# Point mutations in a minibinder against Oxalobacter methyltransferase G

The target was ribosomal RNA small subunit methyltransferase G from Oxalobacter, possibly a single domain of it.

Target sequence: MSRKNIITVERAEVEFRLKSGIKELGILLDDIQLGKLVDFLFLLGKWNSTYNLTAIRDIYSMLTYHLLDSLSVAACLSTCENILDVGSGAGLPGLVLATVYPDKRVSMIDVVQKKTAFINQVRIELGLDNVTVYSGRVEKLSVEDKFDAIISRAFSSLSDFVGLACHLLKENGKFYAMKGLIPFDEIGNLDSGWKVSRIQPLKVPQLDAQRHLIIIESAGTTVD

Starting binder, 63 residues: MPRKLSPEEKRERAFEQLMELIKRGEVDGSKSTASNTKEFMELLPQEKREQLKRALRAQGFDV

Predicted structure:
């Protein structure tokens, strides 16, 4: 079997598994959106061979640990309009959310130049007009329009996530922290100005792992 | 406010937030809990452990 035929078989299998996963998640995507997600995964594989964007090398593992994992949070953000993905890495979950929700604004920030270069290349190739990419440290970022949702897969602690990004959060906006197990110690360490407003278990199709989305909001209001 | 919280202080604050979520119905009730929830409860003082167990059971969780 030639290398071109192997890639064609892989693409068909990825598409089949992706369709099964989005059906399980209850996500309605048109054929254009589906094609963009498949294209994203193969672009990630291609760039990763040179730039080491992710430790996951196998395309089917990228489908579960990256693409389906990112899709699993999409419903939780359905009412949000202006989303920031902090420490986006190879654009996860940010590029996936931007593809699922073409009418929402999705911004992504990362300190690593090769990762933001990749995100920009994907944005251009997939025609994702709703994407803005920032290179740099989130605590230094300044924007005109604050975000109603700030999401991350990248932080080791909830207090760091909130502390570094809270200046970007719109009034009544929320933080969304993607975690495996429930981070009880991190919840206990959260500053008293912030509280967990919801713990949402996530089911990632084709992946036998525990996942939770920790949703955080301001703990109180000051009446002036 | 302490500069650095002890493990017990962190657990107490996590316990209080979890009880408030249960009171407001903001814990999603699939009746399945994270595998580490039992370990967390075992580290609480007995009275708080029983309080949390009762609250979770009332919401249909298997604890």

The site lay mainly along target residues L181 to P201, a stretch of loop, helix and strand, with Q210 and H212 nearby. All structures and outcomes here were computed, and none was measured in an assay. Each mutation was made in the binder and compared with the current lead, the best design up to that point.

## 1. Q17W

Q17, in binder helix 1, lay against target I187 and hydrogen-bonded to the backbone of I187 and V196. Where Q17W was made, predicted affinity fell sharply. The mutant could not be placed reliably on the target, probably because a bulky indole cannot reproduce the amide's paired hydrogen bonds.

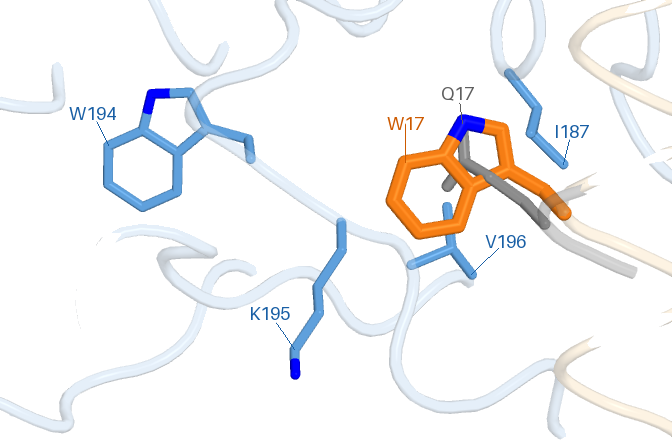
Q17W, with the old side chain in gray, the new one in orange, and target I187, W194, K195 and V196 in blue. These views use one predicted model apiece and draw its polar contacts as dashes; only those that persist from model to model count as bonds in the text.

## 2. P2R

P2, in the binder's N-terminal loop, had no steady contact with the target. The P2R mutant was predicted to bind better than the starting design and became the current lead.

R2 made no steady contact in this structure either. Elsewhere, binder L18, S30 and S32 came to rest on target F184, P201 and Q210, respectively, while binder A34 left target I182 and binder S35 lost its hydrogen bonds to target Q210. A shifted pose may have contributed, but no direct contact explained the gain.

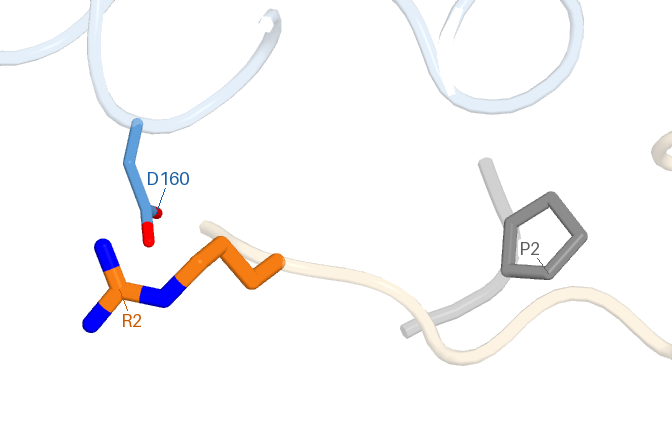
P2R with target D160, the old binder laid onto the new pose.

## 3. L21A

L21, in binder helix 1, rested on target strand residues V196, S197 and I199. Were the binder to take on L21A, the expected result would be a large loss of binding. No dependable pose emerged, suggesting that alanine was too short to cover this patch.

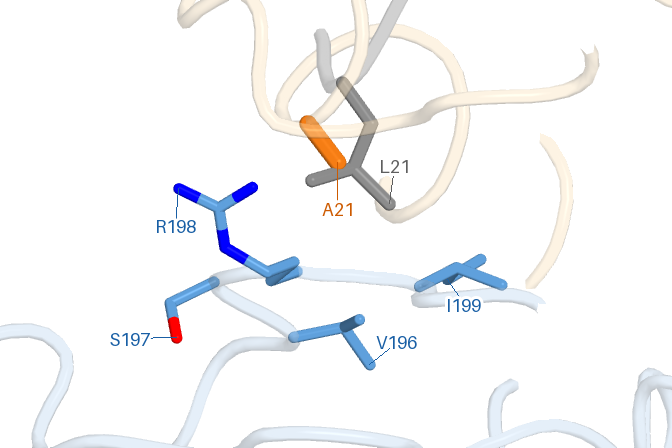
L21A with target V196, S197, R198 and I199.

## 4. T33A

T33, in binder helix 2, only grazed target I182, P201 and H212. In the predictions, T33A appeared to compromise binding severely. A33 still brushed I182 and H212, and binder D28 gained a hydrogen bond to target Q200, so the contacts did not account for so large a loss.

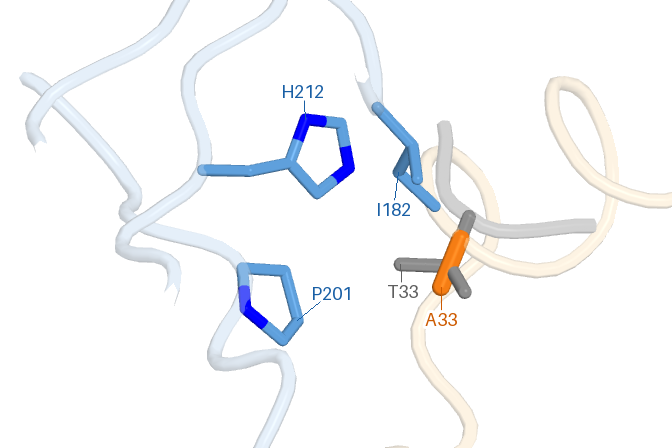
T33A with target I182, P201 and H212.

## 5. N36Q

N36Q lengthened a residue in binder helix 2 that touched target L181 and I182 and hydrogen-bonded to Q210 and the I182 backbone. It greatly hurt predicted binding. The complex was not modelled with confidence; the extra methylene plausibly pushed the amide out of register with its partners.

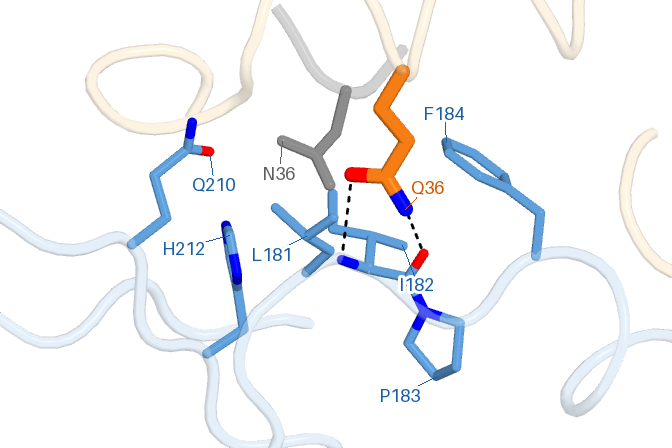
N36Q with target L181, I182, P183, F184, Q210 and H212.

## 6. N36D

Binder N36 linked target Q210 and the I182 backbone through hydrogen bonds. Where N36D was made, predicted affinity dropped. D36 kept the backbone bond and the packing against target L181 and I182, but lost the bond to Q210. Aspartate apparently had the size for this position without the amide's ability to donate a hydrogen bond.

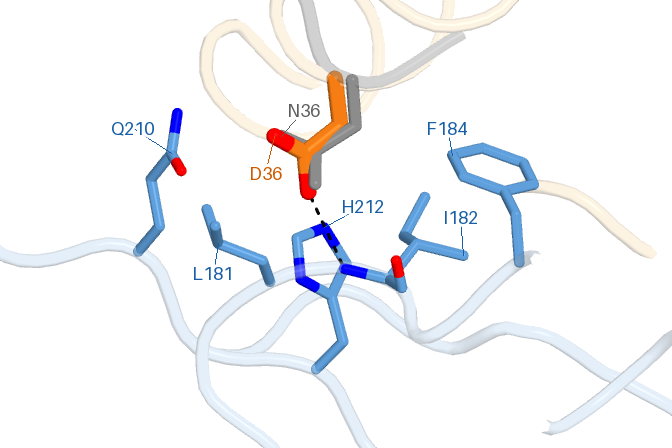
N36D with target L181, I182, F184, Q210 and H212.

## 7. T33N

Binder T33 lay at the fringe of target I182, P201 and H212. The T33N mutant was a worse predicted binder than the current lead. N33 held no steady contact, binder L18 left target F184, and binder S32 lost its contacts with target Q210 and H212. Threonine's branched shape may have helped to seat the surrounding residues.

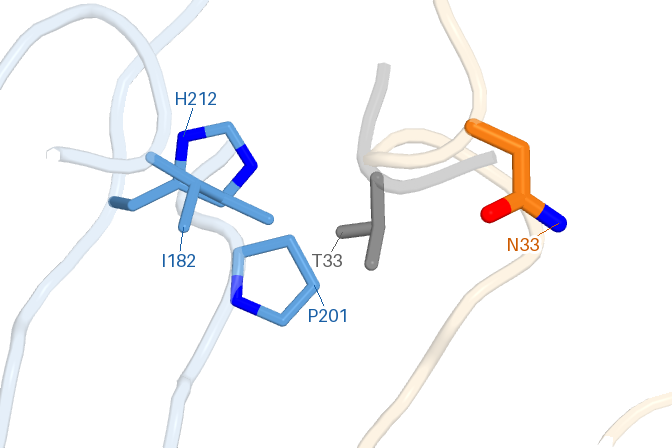
T33N with target I182, P201 and H212.

## 8. R13Y

R13, in binder helix 1, lay over target G188 and hydrogen-bonded to the backbone of G188 and L190. With R13Y, the computed result was a large loss of binding. No reliable pose was obtained. A rigid ring probably could not replace a long side chain able to reach several backbone carbonyls.

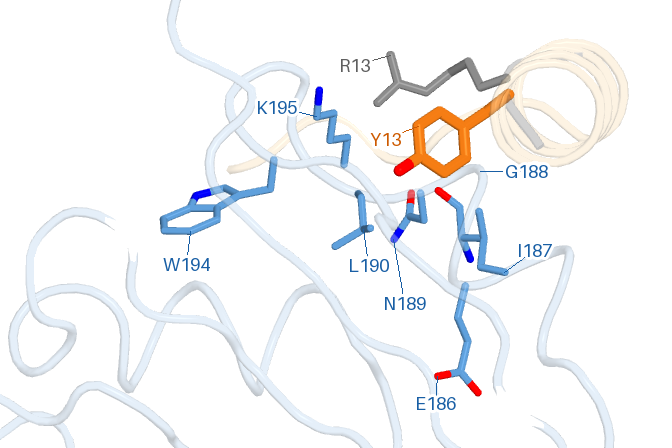
R13Y laid onto the earlier design's pose, with target residues including I187, G188, N189 and L190.

## 9. F40L

F40, in binder helix 2, packed against target F184. As modelled, F40L appeared to weaken binding greatly. The binder's placement became uncertain, suggesting that leucine, though hydrophobic, lacked the reach or aromatic surface to pair with F184.

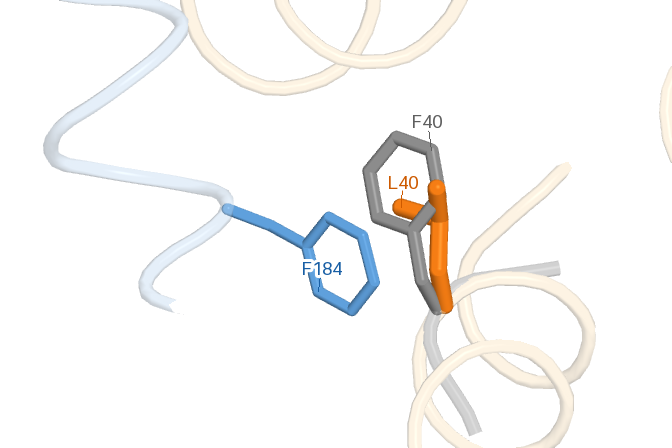
F40L with target F184.

## 10. T33E

T33E placed a negative charge where the binder's threonine lightly touched target I182, P201 and H212. It hurt predicted binding. E33 only grazed target Q210. Binder A34 and N36 gained contacts with target I182 and F184, respectively, while binder L18, S30 and S32 lost packing. Again, threonine seemed to influence how other residues sat.

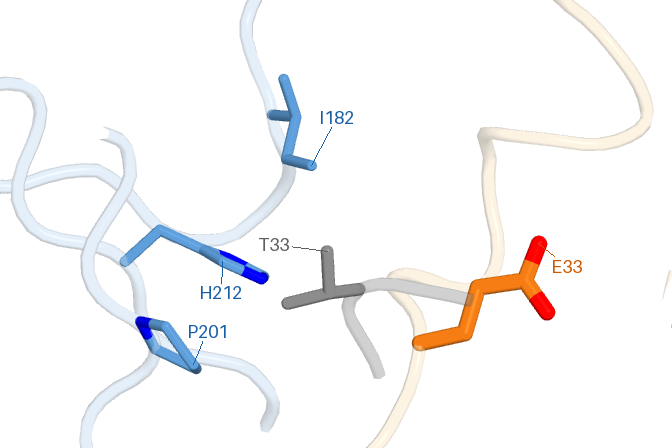
T33E with target I182, P201 and H212.

## 11. D28P

D28, in the loop between binder helices 1 and 2, rested on target P201. Where D28P was made, predicted affinity climbed, and this mutant, which retained P2R, became the current lead. P28 packed against both target R198 and P201. Proline may have added nonpolar contact while stiffening the loop in a suitable shape.

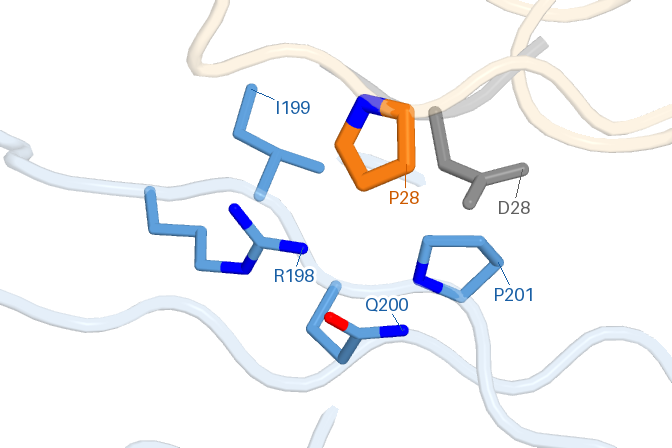
D28P with target R198, I199, Q200 and P201.

## 12. L21R

Binder L21 covered target V196, S197 and I199. The L21R mutant was predicted to bind far worse than the current lead. It adopted no trustworthy pose, probably because a long, charged side chain fitted poorly on this largely nonpolar patch beside target R198.

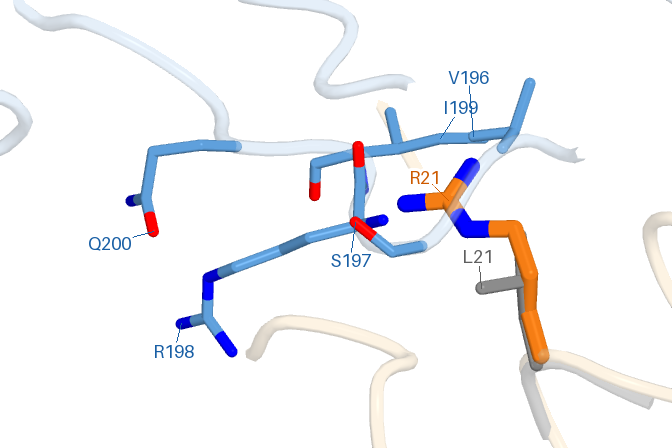
L21R laid onto the earlier design's pose, with target V196, S197, R198, I199 and Q200.

## 13. T37I

T37, in binder helix 2, made only glancing contact with target F184. With T37I, the computed result was a large improvement in binding, and the mutation joined P2R and D28P in the current lead.

I37 lightly touched target I182 and F184, and the hydrogen bond to target H212 passed from binder S32 to T33. Isoleucine plausibly suited these hydrophobic neighbors better, although such light contacts did not fully explain the size of the gain.

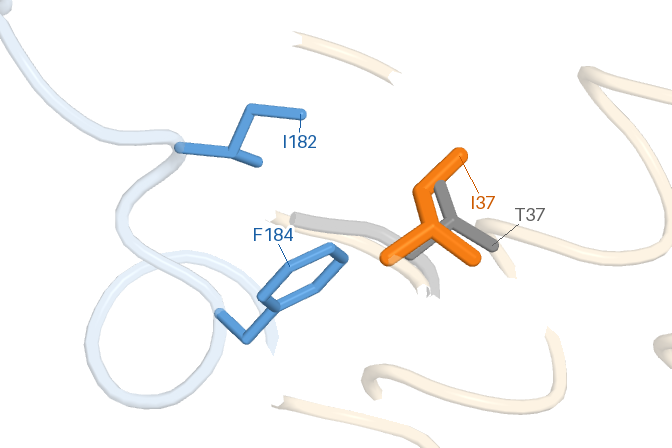
T37I with target I182 and F184.

## 14. K10Y

K10, in binder helix 1, formed a salt bridge with target D185 and lay against G188 and N189. In the predictions, K10Y appeared to compromise binding. Y10 touched and hydrogen-bonded to target N189 but lost D185 and G188. The rigid ring may have followed this helical surface less well than an aliphatic chain.

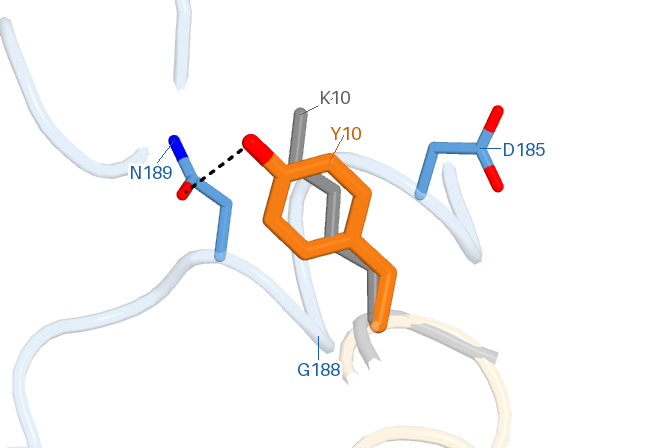
K10Y with target D185, G188 and N189.

## 15. Q17Y

Q17Y replaced the binder amide that bridged the backbone of target I187 and V196. It severely hurt predicted binding. Y17 lay against target I187 and K195 and hydrogen-bonded to the W194 backbone, but both original bonds disappeared, as did the salt bridge from binder K10 to target D185. As with tryptophan, an aromatic ring seemed unable to stand in for the amide.

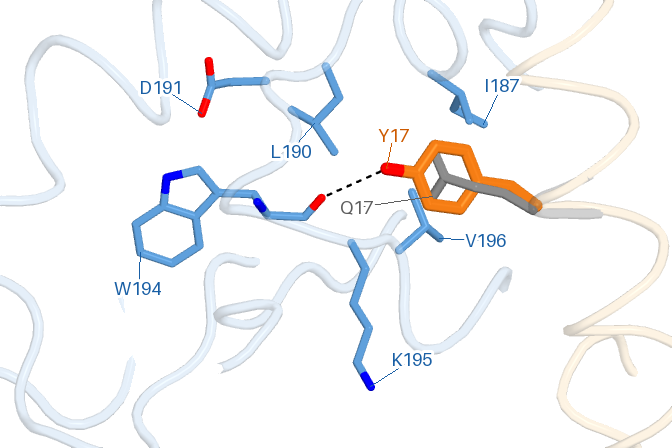
Q17Y with target I187, L190, D191, W194, K195 and V196.

## 16. K10L

Binder K10 paired with target D185 and touched G188 and N189. Where K10L was made, predicted affinity was roughly preserved, and the current lead kept its lysine. L10 packed against target D185 and N189, suggesting that aliphatic contact could make up for the missing salt bridge.

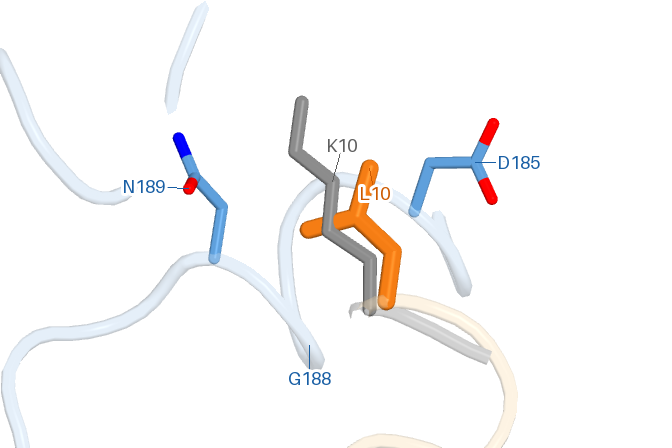
K10L with target D185, G188 and N189.

## 17. L21F

Binder L21 sat against target V196, S197 and I199. The L21F mutant was a far worse predicted binder than the current lead. F21 touched target S197, R198 and I199 but not V196. Binder E26 lost its packing and salt bridge with target R198 and its backbone hydrogen bond to target I199. The larger ring probably displaced the adjoining loop; together with L21A and L21R, this pointed to a patch matched to leucine's size and nonpolar character.

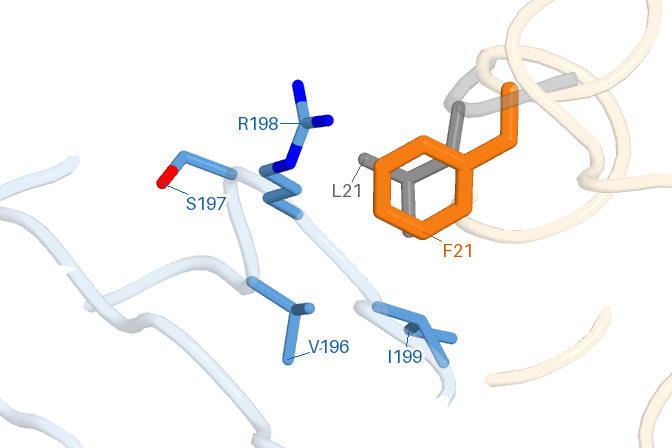
L21F with target V196, S197, R198 and I199.

## What this target wants from a binder

The best design carried P2R, D28P and T37I and was predicted to bind far better than the starting design, with a confidently modelled interface.

Final sequence: MRRKLSPEEKRERAFEQLMELIKRGEVPGSKSTASNIKEFMELLPQEKREQLKRALRAQGFDV

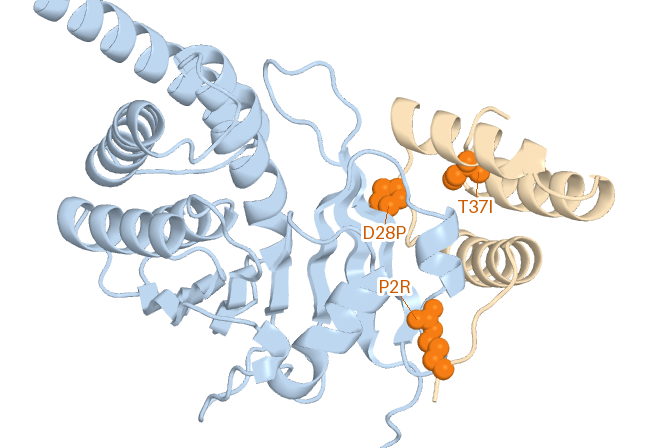
The whole final complex, with the target in pale blue, the binder in pale orange and the side chains that differ from the start as orange spheres.

The predictions favored polar binder side chains that reached the target backbone: arginine at 13 for target G188 and L190, glutamine at 17 for target I187 and V196, and asparagine at 36 for target I182, with a further bond to Q210. They also favored closely fitted hydrophobic residues, with leucine at 21 on the target strand and phenylalanine at 40 against target F184.

Around these anchors, the preferred binder residues were proline at 28, isoleucine at 37 and threonine at 33, which outperformed alanine, asparagine and glutamate despite its sparse contacts. Arginine was favored at binder position 2 and, in the final complex, hydrogen-bonded to target S159 and N189, contacts not seen when it was introduced. Binder position 10 accepted lysine or leucine.

The predictions disfavored tyrosine at binder positions 10 and 13, large aromatic rings at 17, a smaller, bulkier or charged residue at 21, a longer or acidic one at 36, and leucine in place of the ring at 40.